# Reshaping a minibinder against acylphosphatase

The patch of acylphosphatase that this binder covers is a helix flanked by loops, where aromatic and aliphatic side chains sit among positively charged arginines. The target sequence comes from the bacterial candidate phyla, and the 92-residue minibinder meets it mainly with its first two helices. Nothing here is measured in an experiment: structures and binding effects alike are computational predictions.

Target sequence: MQAEVVVQGVVQGVGYRFFVLNQARLFDIKGYVRNLPDGSVEVVAEGEKGIVKDFVDRLRIGPLSAHVTGIDVKWHEKDSGFTEFRLRY

Starting binder: MSEKEIEQYRQFAKDMFEEILENLDEDELRDDLRGIPKMMSNEVLKPLYEKYIKKVIEVLESDKSEEEKRAEIEEIAEEFLDEQEKELKKLQ

Predicted complex (target, then binder):
């Protein structure tokens, strides 16, 4: 199961990508997180279906410093072969 | 503070320095680092992260070679991990 997530709000410059990395490793999620030019954050997450859903719920909340105003989630039944979770620049 | 929370701080610090050492010349990394203390609510650990992240950014923004930056950041990481461990033991 793969989720392609775009998180909108005050989510850049507030530690959000490190929050995502930390949560992904706690949930054993593979994929990546990166900043988008429009100020949003993109997350690609692969893992067990129930775990990926729980992980996405954590992204919707975010850390104390962030203010999530919207989240767009696209679900796919595919495996891109990610072996780790990484920040992308 | 629970043992689980304590272990999460230990792992977060190790992950943070791993990312720093893998991305010495990345401007976006420095912006991410500046955000880390902002997401912390613990009144003891927040200033510790502020102090050491400032030290890291000063090294990353310097004119030093990549090899010198790496050596200095590894030294900062050792000091930070020791100091965080002292504070985590107090917080239980």
């Amino acid at each position: 199961m793969q989720a392609e997530v775009v998180v909108q709000g005050v989510v850049q410059g507030v530690g959000y990508r490190f929050f995502v990395l930390n949560q992904a490793r706690l949930f054993d999620i593979k994929g990546y997180v990166r900043n988008l030019p429009d100020g949003s954050v993109e997350v690609v997450a692969e893992g067990e279906k129930g775990i990926v859903k729980d992980f996405v719920d954590r992204l919707r909340i975010g850390p104390l410093s962030a203010h999530v105003t919207g989240i767009d989630v696209k679900w796919h039944e595919k495996d891109s072969g990610f072996t780790e979770f990484r920040l992308r620049y | 503070m629970s043992e689980k929370e304590i272990e999460q701080y230990r792992q977060f610090a190790k992950d943070m320095f791993e990312e720093i050492l893998e991305n010495l010349d990345e401007d976006e990394l420095r912006d991410d680092l500046r955000g880390i203390p902002k997401m912390m609510s613990n009144e003891v650990l927040k200033p510790l992260y502020e102090k050491y992240i400032k030290k890291v950014i000063e090294v990353l923004e310097s004119d030093k070679s990549e090899e010198e930056k790496r050596a200095e950041i590894e030294e900062i990481a050792e000091e930070f991990l020791d100091e965080q461990e002292k504070e985590l033991k107090k917080l239980q």

Each round applies one or more mutations to the best design so far and compares the variant with that design.

## Round 1: D15L

The D15L variant is predicted to bind more tightly than the starting design. In the binder's first helix, Asp15 forms a salt bridge with target Arg25. Leucine gives up the charge but still touches Arg25, and it also reaches target Leu21 and Asn22. This broader packing probably outweighs the loss of that bridge and of another between binder Glu22 and target Arg86. D15L is kept.

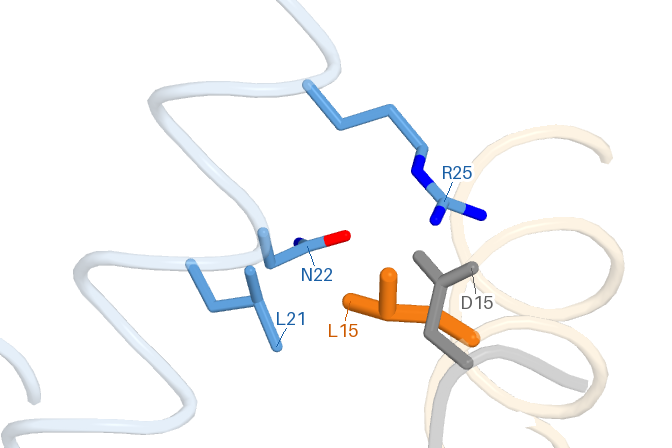
D15L beside target Leu21, Asn22 and Arg25, with the old side chain in gray, the new one in orange and target residues in blue. Throughout, dashed lines are the polar contacts of just the one model drawn; the description keeps to bonds found in a majority of the models.

## Round 2: E28I

With E28I, predicted binding suffers badly. Glu28, in the binder's second helix, pairs with target Arg17 and rests against target Tyr89. Isoleucine keeps the tyrosine contact but cannot form the salt bridge, which likely explains the drop. Binder Gln8 also loses touch with target Leu26. Glu28 stays.

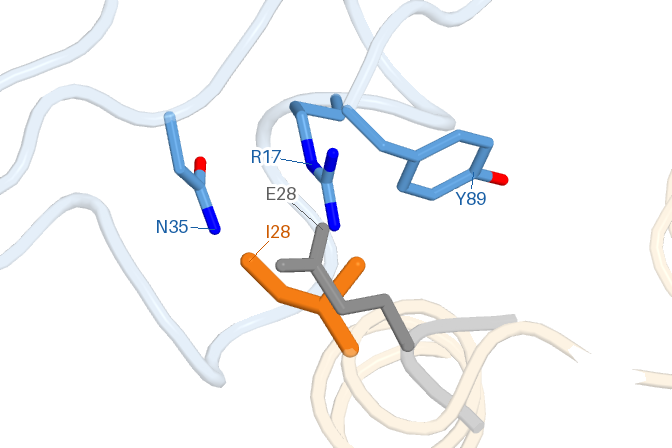
E28I with target Arg17, Asn35 and Tyr89.

## Round 3: L15F

For L15F, computed binding is lower. Binder Leu15 touches target Leu21, Asn22 and Arg25, whereas phenylalanine reaches only Arg25. The rigid ring seems to fit this spot less well, and a new salt bridge from binder Glu19 to target Arg25 does not make up the difference. Leu15 stays.

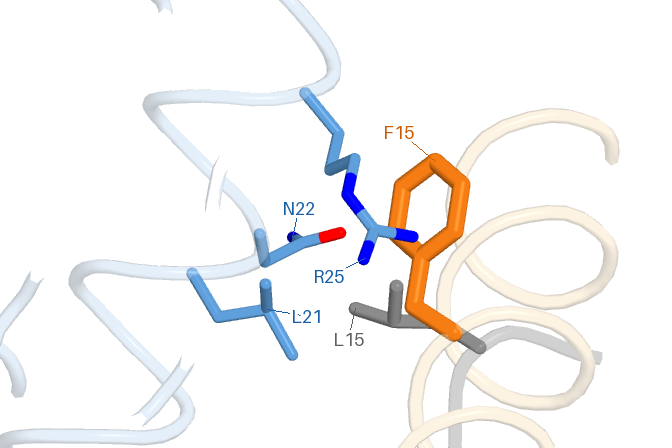
L15F with target Leu21, Asn22 and Arg25.

## Round 4: Q11M+E18D+E26D

Introduced together, Q11M+E18D+E26D impair predicted binding. In the binder's first helix, Met11 lies against target Arg25 and Leu26, where glutamine only grazed Leu26. Shortening binder Glu18 to aspartate breaks its salt bridge with Arg25, while Asp26 in the binder's loop still meets target Tyr89. Binder Leu15 also loses target Leu21. These losses may be responsible, though no mutation can be singled out. All three are dropped.

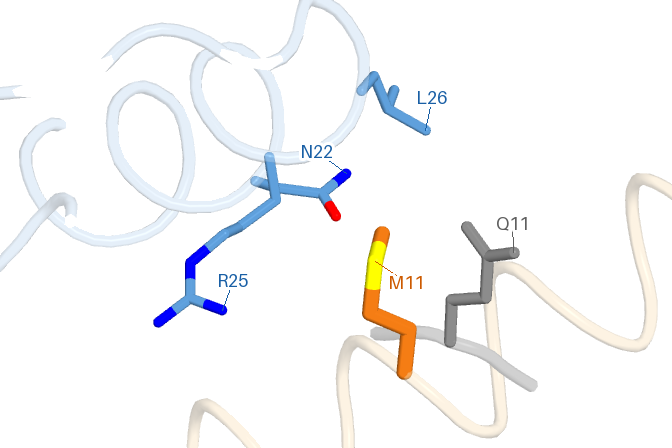
Q11M with target Asn22, Arg25 and Leu26.

## Round 5: E26Q+E74L

The E26Q+E74L variant is expected to bind about as tightly as the best design so far. Binder Gln26 touches target Tyr89 as glutamate did, suggesting that this contact needs no negative charge. Position 74, in the binder's fourth helix, has no lasting contact with the target before or after. Neither mutation is kept.

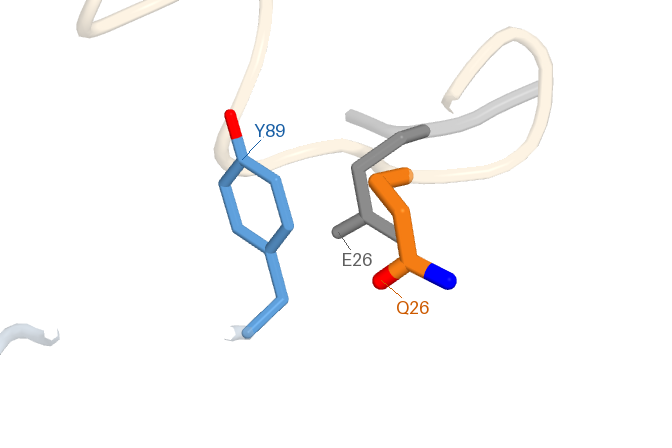
E26Q beside target Tyr89.

## Round 6: N23R+I36M

With N23R+I36M, modelled binding suffers. Binder Asn23 only brushes target Tyr89. Arginine makes fuller contact and hydrogen bonds to the backbone of target Leu87, but it also brings positive charge close to target Arg86. In the binder's second helix, Met36 touches target Phe18 as isoleucine did. Repulsion, a more flexible side chain at 36 or the lost bridge from binder Glu18 to target Arg25 could each contribute. The pair is discarded.

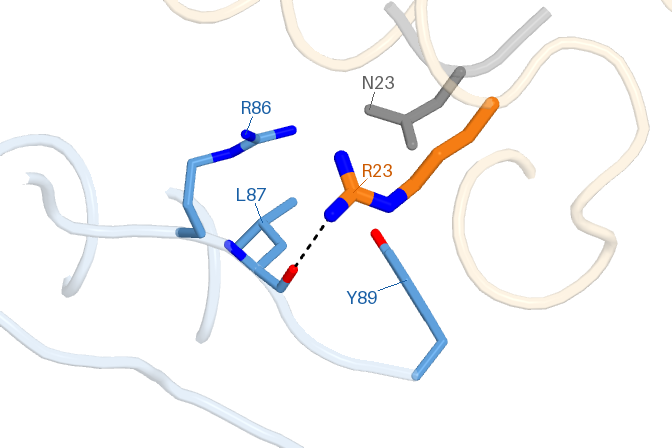
N23R with target Arg86, Leu87 and Tyr89.

## Round 7: E19R+I36R

For E19R+I36R, predicted binding is far lower. Binder Glu19 lies against target Phe18, Leu21 and Leu87, and binder Ile36 also meets Phe18. The variant cannot be placed reliably on the target, so its contacts are unknown. Added positive charges plausibly suit neither this nonpolar patch nor the arginines around it. Both mutations are dropped.

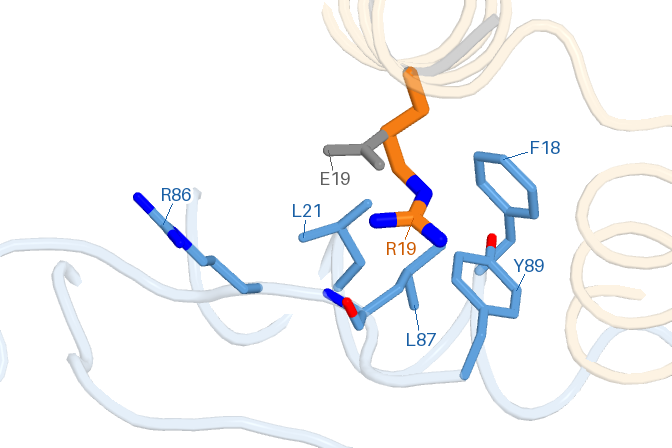
E19R, with the variant laid onto the earlier design's pose, near target Phe18, Leu21, Arg86, Leu87 and Tyr89.

## Round 8: F12Y+D32S

In this binder, F12Y+D32S greatly impairs computed binding. Binder Phe12 sits against target Phe18 and Asn22. Binder Asp32 forms a salt bridge with target Arg17, touches Phe18 and hydrogen bonds to target Tyr89. The variant has no dependable bound position, so the cause is uncertain: tyrosine adds a hydroxyl that may be hard to accommodate, and serine removes a charge partner for Arg17. Neither is kept.

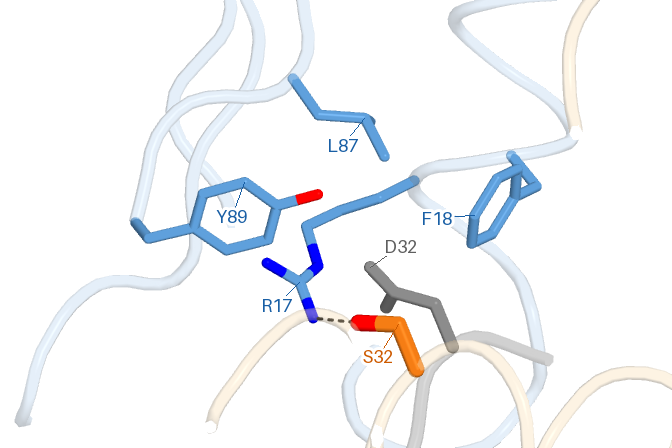
D32S with target Arg17, Phe18, Leu87 and Tyr89.

## Round 9: F12Q

The F12Q variant is predicted to bind far less tightly than the best design so far. Glutamine at this first-helix position keeps the contact with target Asn22 but loses target Phe18, and a new salt bridge from binder Glu19 to target Arg86 does not rescue it. Because this mutation comes alone, it is good evidence that the large nonpolar ring matters. Phe12 stays.

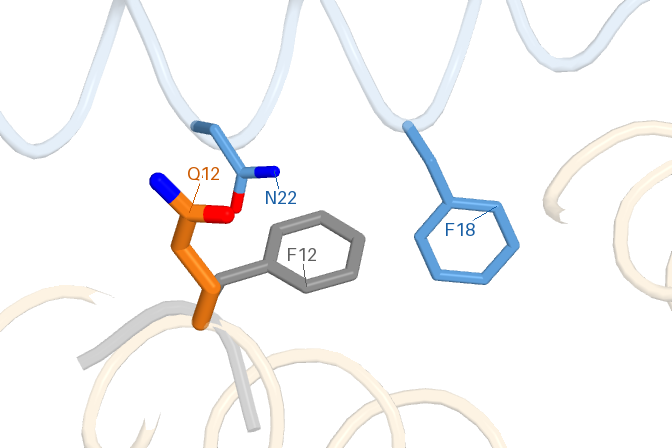
F12Q with target Phe18 and Asn22.

## Round 10: F12A+M39E

With F12A+M39E, predicted binding suffers heavily. Alanine removes the binder ring that meets target Phe18 and Asn22. Glutamate puts a charge where Met39, in the binder's second helix, nestles against target Gly15, Phe19 and Pro63. Either could spoil nonpolar packing, but the modelled complex is too uncertain to show new contacts. Both are discarded.

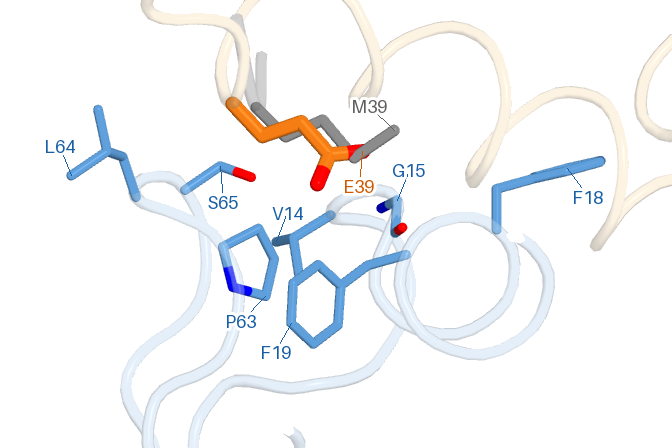
M39E among target residues including Gly15, Phe18, Phe19 and Pro63.

## Round 11: E26K

For E26K, computed binding is about steady. Lysine in the binder's loop touches target Tyr89 as glutamate did, and nearby binder Glu28 gains a hydrogen bond to target Asn35. Negative, neutral and positive side chains have now fared alike at binder position 26, so charge appears to matter little there. Glu26 stays.

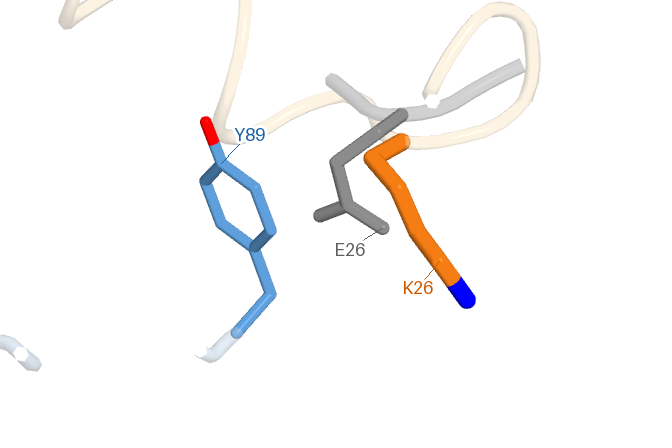
E26K beside target Tyr89.

## Round 12: L15A+E22R+N23G

Introduced into the binder's first helix, L15A+E22R+N23G improves predicted binding. Ala15 keeps target Arg25 but gives up target Leu21 and Asn22. Binder Arg22 lies against target Arg86 despite their like charges, where glutamate had no stable contact. Binder Gly23, like asparagine before it, only skims target Tyr89.

Elsewhere, binder Glu19 gains a hydrogen bond to the backbone of target Leu87, and binder Asp31 reaches target Gly13. However, binder Phe12 loses target Phe18, and binder Glu18 loses its bridge to Arg25. These mixed changes do not clearly explain the gain. All three mutations are carried forward.

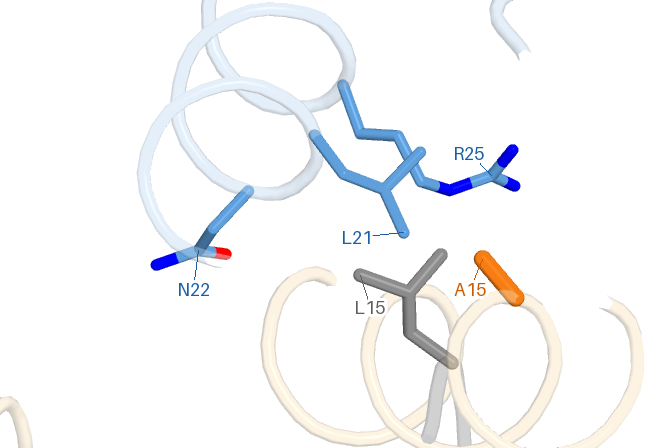
L15A with target Leu21, Asn22 and Arg25.

## Round 13: R22L+E28D

The R22L+E28D variant is expected to bind less tightly than the best design so far. Binder Leu22 still touches target Arg86 and removes the like-charge pairing, and binder Glu18 and Glu19 both gain bridges to that arginine. Binder Asp28 retains the salt bridge to target Arg17 and the hydrogen bond to target Asn35, but loses glutamate's packing against Arg17 and target Tyr89. The shorter reach may be the cost, although R22L cannot be excluded. Neither is kept.

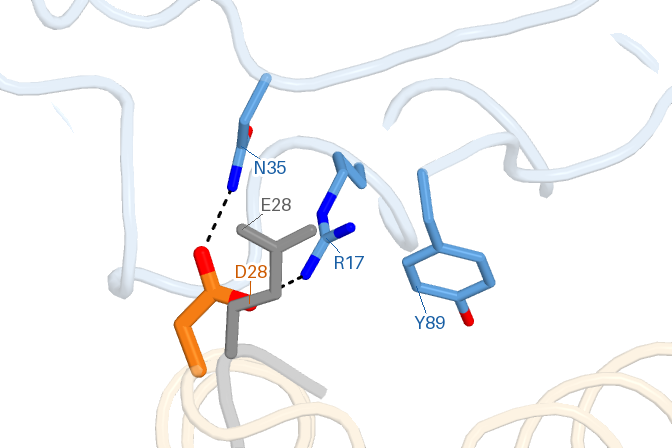
E28D with target Arg17, Asn35 and Tyr89.

## Round 14: Q8N+A15L

With Q8N+A15L, modelled binding improves. In the binder's first helix, Gln8 leans on target Leu26, whereas asparagine hydrogen bonds to target Asn22 and Arg25. Restoring binder Leu15 recovers the contact with target Leu21. Binder Phe12 also regains target Phe18, though binder Glu19 loses its hydrogen bond to target Leu87. New polar contacts and fuller packing may both help, and both mutations are carried forward.

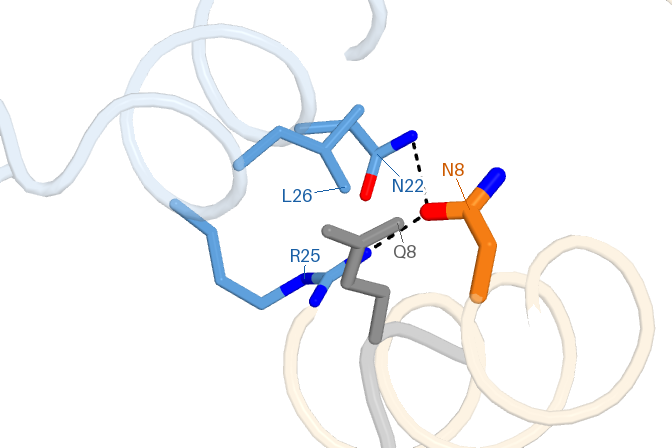
Q8N with target Asn22, Arg25 and Leu26.

## Round 15: F12Y+M16F+E19S

For F12Y+M16F+E19S, predicted binding is much lower. Binder Tyr12 meets target Asn22 and Arg25, leaving the target Phe18 that phenylalanine touched. Binder Phe16, like methionine, contacts Phe18. So does binder Ser19, which gains a backbone hydrogen bond to target Tyr89 but loses target Leu21 and Leu87.

The whole binder shifts, and its Glu28 loses the salt bridge to target Arg17. Changing several side chains around one target ring probably disturbs the wider fit. The set is discarded.

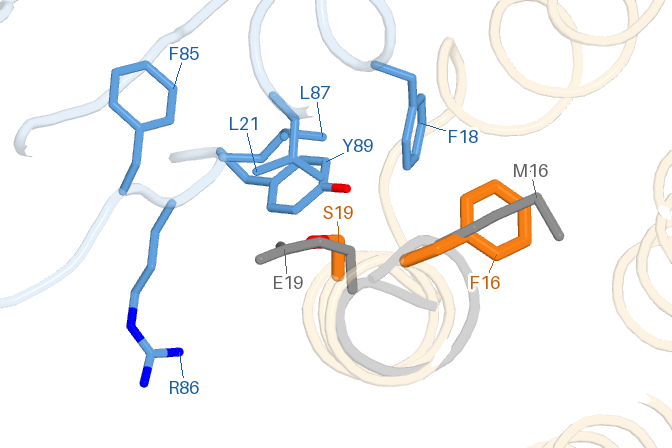
E19S and M16F with target Phe18, Leu21, Phe85, Arg86, Leu87 and Tyr89.

## Round 16: Q11F+I36V

When introduced into this binder, Q11F+I36V impairs computed binding. Binder Phe11 touches target Arg25 as glutamine did, and binder Val36 still touches target Phe18, but binder Asn8 loses its hydrogen bond to Arg25. The new ring may disturb that bond, or the smaller valine may cover Phe18 less well. Neither mutation is kept.

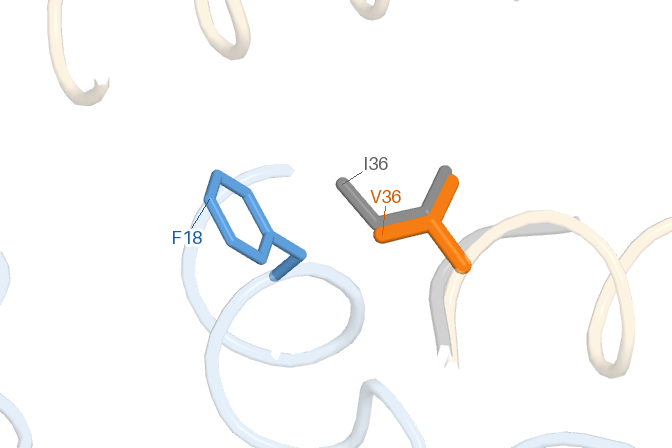
I36V beside target Phe18.

## The resulting design

The best design overall comes from round 14 and carries Q8N+D15L+E22R+N23G. It is predicted to bind far better than the starting binder, and its interface is modelled with confidence.

Final sequence: MSEKEIENYRQFAKLMFEEILRGLDEDELRDDLRGIPKMMSNEVLKPLYEKYIKKVIEVLESDKSEEEKRAEIEEIAEEFLDEQEKELKKLQ

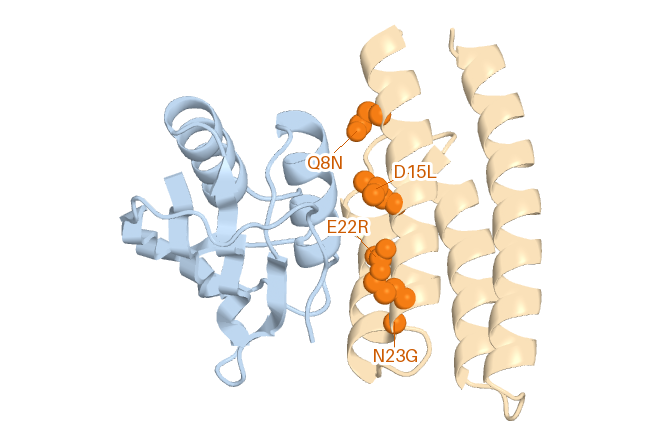
The final complex, with the target in pale blue, the binder in pale orange and the side chains that differ from the start as orange spheres.

## What this target wants from a binder

The predictions favor close packing around target Phe18, supplied by binder Phe12, Met16, Leu29, Leu33, Ile36 and Met39, with Glu19 alongside. The evidence is strongest for phenylalanine at 12, since every variant that replaces it fares far worse. Variants that change Met16, Glu19, Ile36 or Met39 also lose ground, though always with other mutations present.

Beside that core, the predictions favor acidic partners for target Arg17: binder Glu28 and, on less direct evidence, Asp32. Near target Leu21, Asn22 and Arg25, leucine at binder position 15 does better than aspartate or phenylalanine, and it combines well with a hydrogen-bonding Asn8. Binder Arg22 and Gly23 are supported only as part of a group, and binder loop position 26 tolerates either charge.

The changes to avoid, by these predictions, are polar or small replacements for binder Phe12, a bulky ring at 15 and removal of the acids facing target Arg17. New charges at binder positions 36 and 39, or a reversed charge at 19, are probably unfavorable too.